The target was acyl carrier protein from Streptomyces.

Target sequence: MNDERTAPTGPTAEAEVLAQVLEMIGAVLGEPVEDFHDGEVGRETLLHEDLDMVSIDFADLGGRLATAYGERVNMAEYFAELDLSQLMYLTVGDLVDHVVSCLQGDAAGTAGHRT

Starting minibinder sequence: SSSYDLTILDVDGDIIIFELNGKKYKLEGNEVTNISGDDDDDELSEEERFKAKVIGDSIYAQIKAKS

Structure prediction before any mutation:
């Protein structure tokens, strides 16, 4: 049974999202992230400069995020709100924080009832 | 606060027309061009083209994920 779509919230949600984001980045790049920066890829790692991610890789990652987390994660809108400097210097941690905020309803309206 | 101004103007198969911060772009295939009423490909810096491409490809991916 695969329940990865029900990501936990709170402090452990950040750790779970970070792990999933790193896994997705590895899939986008075609090799494990451990092969970069002597296995020291983490929150401070730059997506574009350190991991050589280009536009199609950002989009691929965004599509994977939308599949895993649903429409609460809209990476096209997120990237559009960044200026050039912010996008060029976007880190893994920035991405993780955005995803966590989307899942907690902080960044995009909180219409997601937990009922 | 500087807000982004992203508008999807047209989606026709694999072609996406969008406007970002007052400039129009066309994504077709793996290329993005500025179509703001001029011939356009010599006016974009590398960074501007990168951002436009990221956004265009991301719109495409988002649409595909919803359909």
């Amino acid at each position: 049974m695969n329940d990865e779509r029900t990501a936990p919230t709170g402090p452990t949600a950040e750790a779970e999202v970070l792990a999933q984001v790193l896994e997705m980045i590895g899939a986008v790049l075609g090799e494990p992230v451990e092969d970069f920066h002597d296995g020291e890829v983490g929150r401070e790692t730059l997506l574009h400069e350190d991991l050589d991610m280009v536009s199609i890789d950002f989009a691929d990652l965004g599509g994977r995020l939308a599949t895993a987390y649903g429409e609460r994660v809209n990476m096209a809108e997120y990237f559009a709100e960044l200026d050039l400097s912010q996008l060029m210097y976007l880190t893994v941690g920035d991405l993780v924080d955005h995803v966590v905020s989307c899942l907690q309803g902080d960044a995009a309206g909180t219409a997601g009832h937990r009922t | 606060s500087s807000s982004y101004d992203l508008t999807i103007l047209d989606v026709d198969g694999d072609i996406i027309i969008f406007e970002l911060n007052g400039k129009k772009y066309k994504l077709e295939g793996n290329e993005v061009t500025n179509i703001s009423g001029d011939d356009d490909d010599d006016e974009l810096s590398e960074e501007e083209r990168f951002k436009a491409k990221v956004i265009g490809d991301s719109i495409y991916a988002q649409i595909k994920a919803k359909s």

All structures, and every verdict on binding, were computed rather than measured.

The first candidate put glycine in place of binder Phe50, glutamate in place of Gln62 and arginine in place of Lys66, and predicted binding weakened. Phe50 had rested against target His48, Val54, Phe58, Leu87 and Met88. The variant could not be placed reliably, but losing that ring was a plausible cause.

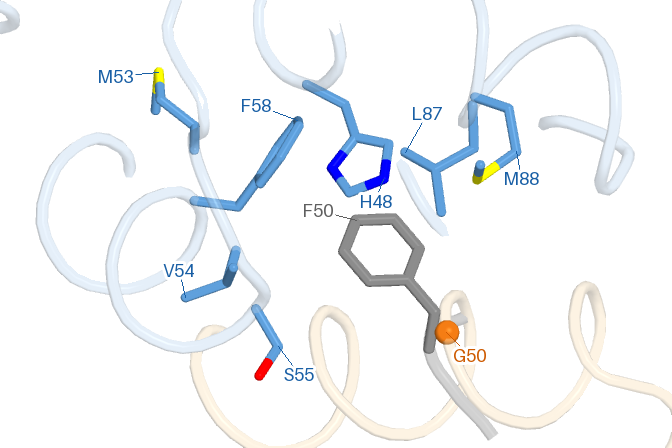
Glycine (orange) in place of Phe50 (gray), overlaid on the earlier pose, with target residues including Phe58, Leu87 and Met88 in blue. Only one of the repeated predictions is pictured each time, with dashes for its possible hydrogen bonds; the text follows the consensus of the predictions, so the two can differ.

Methionine in place of Leu6, threonine in place of Val54 and lysine in place of Ser58 together appeared to disfavor modelled binding. The original residues had covered a largely nonpolar target surface, including Phe58, Ala76, Phe79 and Ala80. Lysine may have fitted poorly there, though no dependable structure emerged to show it.

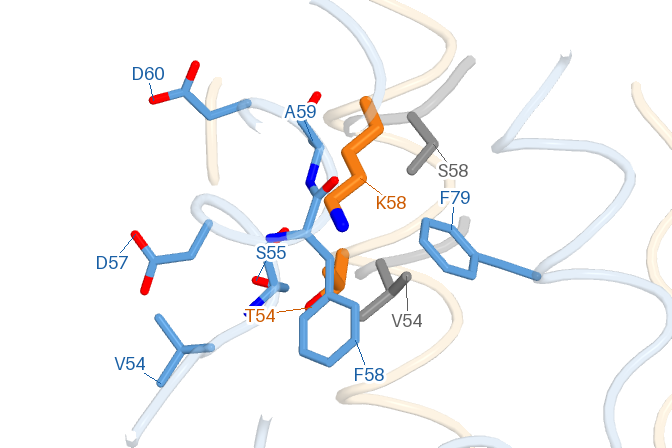
Threonine and lysine in place of Val54 and Ser58, overlaid on the earlier pose near target Phe58, Ala59 and Phe79.

Leucine in place of Glu48 with methionine in place of Ala65 left predicted affinity about level. Leucine met target Leu84 as glutamate had, methionine reached target Ala66, and binder Gln62 gained a hydrogen bond to target Asn74. The extra contacts brought no evident benefit, and the starting sequence remained the working design.

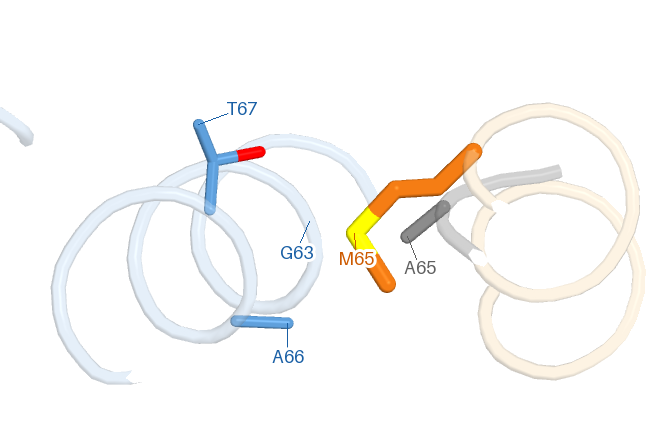
Methionine in place of Ala65, near target Gly63, Ala66 and Thr67.

Our calculations indicated that valine in place of Tyr4, valine in place of Asp57 and phenylalanine in place of Gln62 disfavored complex formation. Tyr4 had leaned on target Ala80 and Glu81, while the other two had only grazed the target. The new arrangement was too uncertain to explain the loss.

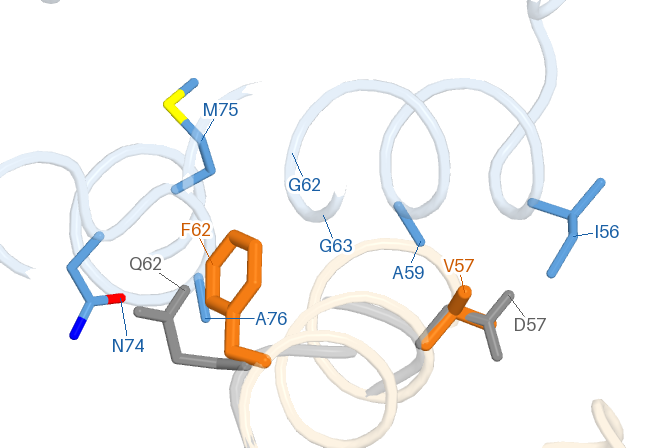
Phenylalanine and valine in place of Gln62 and Asp57, overlaid on the earlier pose near target Ile56, Ala59 and Asn74.

Relative to the working design, threonine in place of Ser58 with aspartate in place of Gln62 was predicted to bind about the same. Threonine kept serine's contact with target Ala76 and added Met75, while aspartate lost glutamine's faint touch on that stretch. Neither mutation was kept.

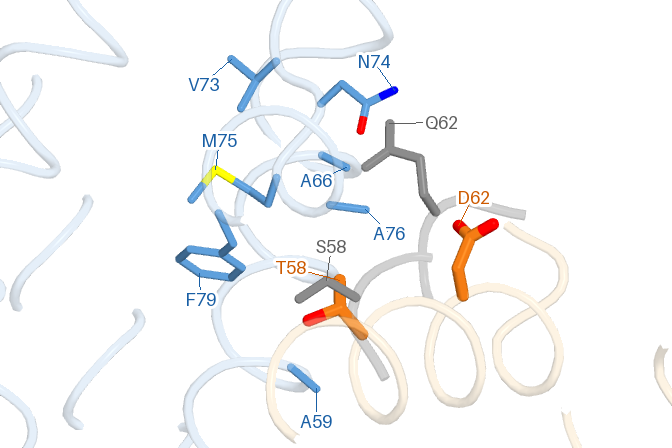
Threonine and aspartate in place of Ser58 and Gln62, near target Asn74, Met75 and Ala76.

All told, the candidate with glutamine in place of Asp57 and lysine in place of Ala61 was computed to bind more strongly. Both helix positions had only skimmed the target. Gln57 now hydrogen-bonded to target Ser55 and the backbone of Ile56, and Lys61 lay against target Ala59. Binder Lys53 lost its hydrogen bond to target Ser55, while binder Gln62 gained one to target Asn74. Longer reach probably helped, as perhaps did a more positive charge near target Asp60. This became the working design.

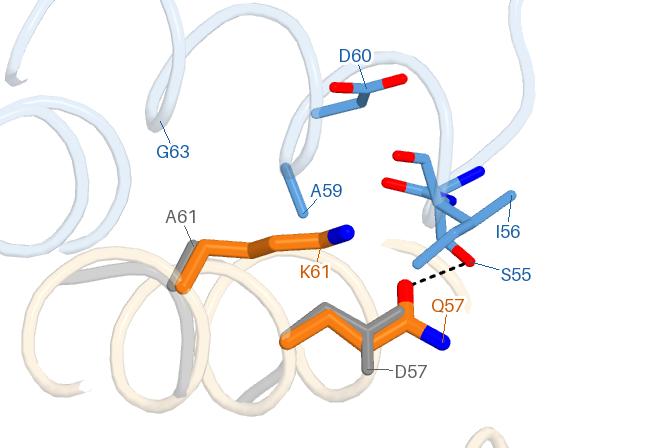
Glutamine and lysine in place of Asp57 and Ala61, near target Ser55, Ile56, Ala59 and Asp60.

When arginine was introduced in place of Tyr4 and tyrosine in place of Lys61, predicted binding stayed about the same. Arginine added a salt bridge to target Asp83, and tyrosine spread over target Ile56, Ala59 and Asp60. Binder Lys51, however, lost its hydrogen bond to the backbone of target Ala80, possibly offsetting those additions.

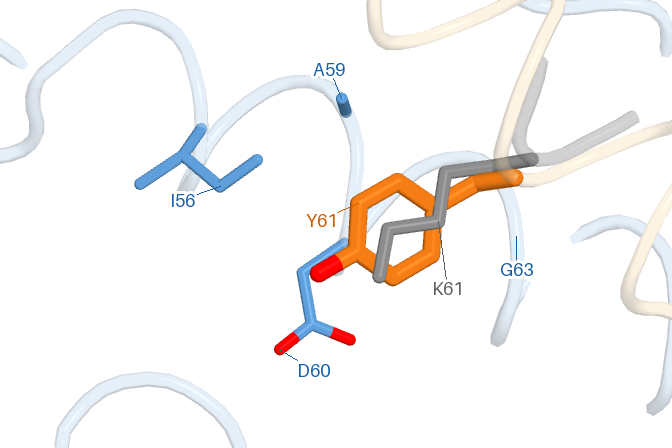
Tyrosine in place of Lys61, near target Ile56, Ala59 and Asp60.

Taken together, serine in place of Asp5, threonine in place of Ser58 and leucine in place of Gln62 appeared to favor modelled binding greatly. Where Ser58 had met only target Ala76, Thr58 nestled among Ala59, Met75, Ala76 and Phe79, its extra methyl group plausibly filling a nonpolar hollow. Leu62 gave up the hydrogen bond to target Asn74, and position 5 stayed off the interface. Threonine had brought no gain alongside Asp62, so its surroundings probably mattered. All three mutations were carried forward.

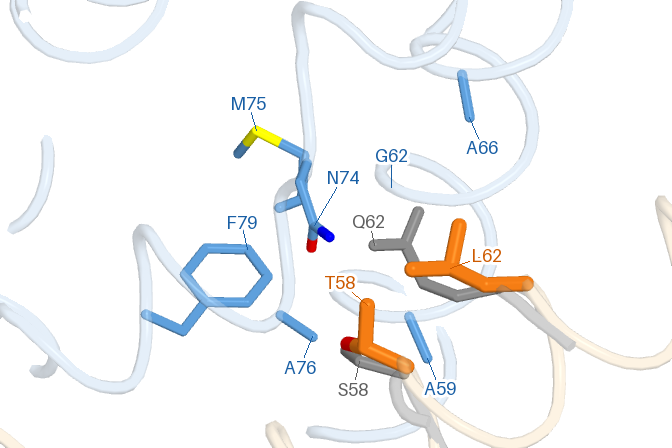
Threonine and leucine in place of Ser58 and Gln62, near target Ala59, Met75, Ala76 and Phe79.

Histidine in place of Asn21 with leucine in place of Phe50 gave a predicted affinity loss. Phenylalanine had spanned target Val54, Ser55, Phe58, Leu87 and Met88, whereas leucine met only Leu84, suggesting that this patch needed the broad ring. Histidine merely brushed target Ala80, and binder Tyr4 lost its hold on target Ala80 and Glu81.

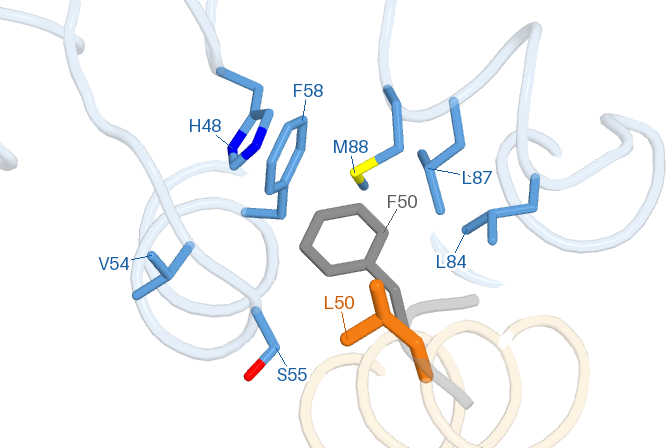
Leucine in place of Phe50, near target Phe58, Leu84, Leu87 and Met88.

The calculations indicated that tyrosine in place of Lys53 and phenylalanine in place of Gln57 disfavored the complex. Position 53 hardly reached target Ser55 either way. Phenylalanine still lay against target Ser55 and Ile56 but could not make glutamine's hydrogen bonds, which may have contributed.

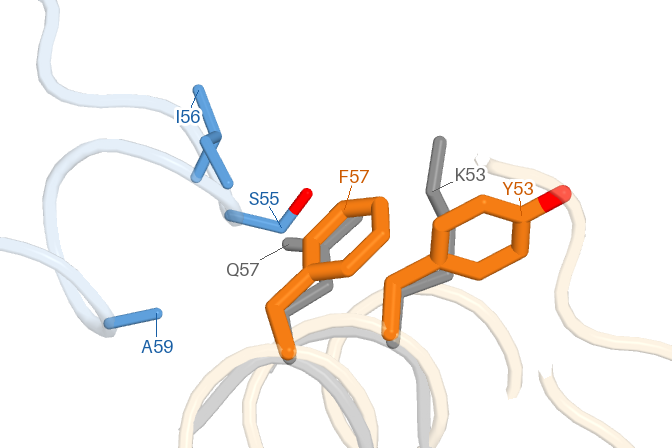
Phenylalanine and tyrosine in place of Gln57 and Lys53, near target Ser55, Ile56 and Ala59.

Compared with the working design, isoleucine in place of Leu6 with tyrosine in place of Glu48 was expected to bind far worse. Their own contacts did not explain it: strand position 6 still met target Ala76 and Ala80, and position 48 still grazed target Leu84. Elsewhere, binder Leu20 left target Ala80, and binder Lys66 lost its salt bridge to target Glu71.

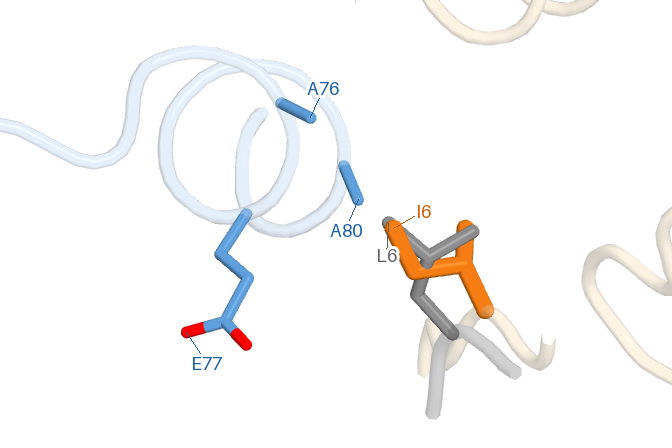
Isoleucine in place of Leu6, near target Ala76, Glu77 and Ala80.

Overall, the candidate with aspartate in place of both Ser5 and Lys53, and serine in place of Thr58, bound far more weakly in the predictions. Serine kept only target Ala76, giving up Ala59, Met75 and Phe79. The aspartates made little or no contact, though added negative charge may have suited this acidic target poorly.

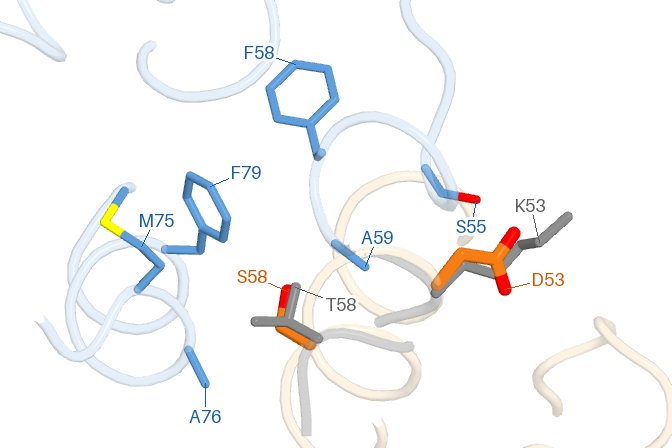
Serine and aspartate in place of Thr58 and Lys53, near target Ser55, Met75, Ala76 and Phe79.

With isoleucine in place of Val54 and tyrosine in place of Gln57, predicted binding weakened. Isoleucine met the same target residues as valine, Ser55, Phe58, Phe79 and Leu87, so its extra bulk found no new partner and may have crowded the site. Tyrosine lacked glutamine's hydrogen bonds, and binder Lys66 again lost its salt bridge.

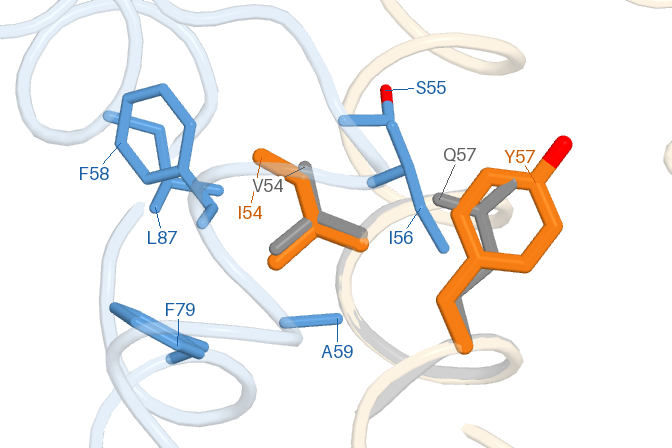
Isoleucine and tyrosine in place of Val54 and Gln57, near target Ser55, Ile56, Phe58 and Phe79.

As a pair, proline in place of Ser2 and threonine in place of Val54 appeared to favor computed binding. Proline gave up a faint touch on target Glu81. Threonine kept target Ser55, Phe58 and Phe79 but not Leu87, while binder Tyr4 reached target Glu77 and binder Lys53 settled against target Ser55. A valine-sized side chain with a hydroxyl may have suited this partly polar spot. Both mutations joined the working design, suggesting that threonine alone had not sunk the second candidate.

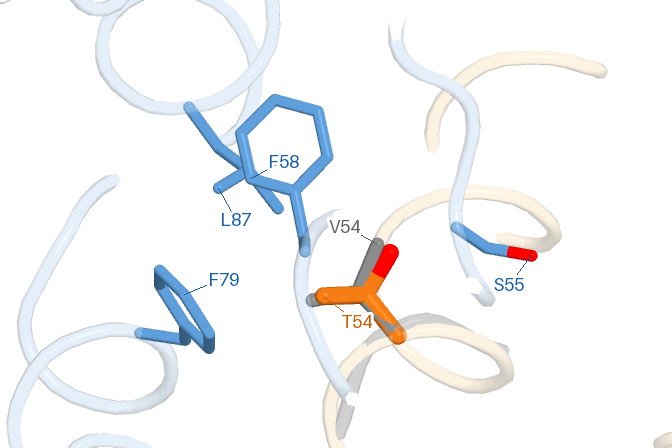
Threonine in place of Val54, near target Ser55, Phe58, Phe79 and Leu87.

Tyrosine in place of Gln57, isoleucine in place of Ala65 and alanine in place of Lys66 yielded rough parity in predicted affinity. Glutamine's hydrogen bonds and the salt bridge to target Glu71 disappeared. In possible compensation, binder Thr54 and the backbone of Phe50 hydrogen-bonded to target Ser55, and isoleucine reached target Gly63. The working design stood.

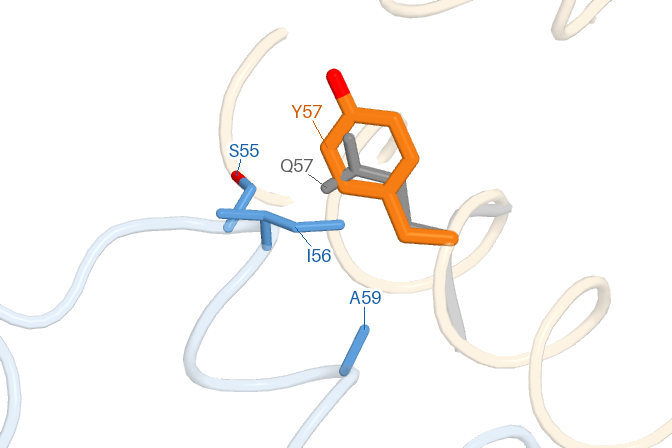
Tyrosine in place of Gln57, near target Ser55, Ile56 and Ala59.

Our calculations indicated that tyrosine in place of Gln57 and isoleucine in place of Ala65, with Lys66 retained, were about neutral toward complex formation. The same replacement hydrogen bonds to target Ser55 appeared. This candidate differed from the preceding one only at position 66, so that lysine seemed to contribute little here.

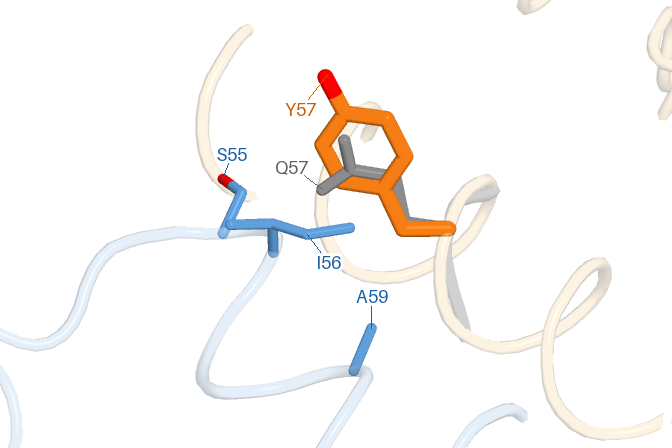
Tyrosine in place of Gln57, with target Ser55, Ile56 and Ala59 alongside.

The best design was therefore the fourteenth candidate, carrying Pro2, Ser5, Thr54, Gln57, Thr58, Lys61 and Leu62. It was predicted to bind far better than the start, with a confidently modelled interface.

Its sequence: SPSYSLTILDVDGDIIIFELNGKKYKLEGNEVTNISGDDDDDELSEEERFKAKTIGQTIYKLIKAKS

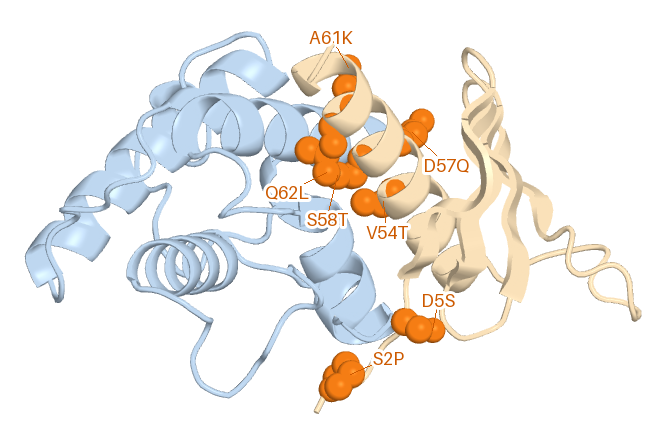
The whole final complex, with the target pale blue, the binder pale orange and side chains that differ from the start as orange spheres.

The predictions favored a binder helix laid along the target's nonpolar face. It carried a broad aromatic ring at position 50 against target Phe58, Leu87 and Met88, and compact threonines at 54 and 58 beside target Phe79. Glutamine at 57 supplied hydrogen bonds to target Ser55 and Ile56, and lysine or tyrosine at 61 covered target Ala59 and Asp60. Binder Lys51, bonded to the target backbone, and binder Ile55, against target Phe79 and Ala80, were never varied. From outside the helix, binder Tyr4, Leu6 and Leu20 closed around target Ala80.

Because mutations came in groups, the cautions remained inferences. The predictions disfavored shrinking binder position 50, putting isoleucine at 6 or 54, serine or lysine at 58, or aspartate at 5 and 53. They tolerated an aromatic residue at 57 only where other binder groups took over hydrogen bonding to target Ser55.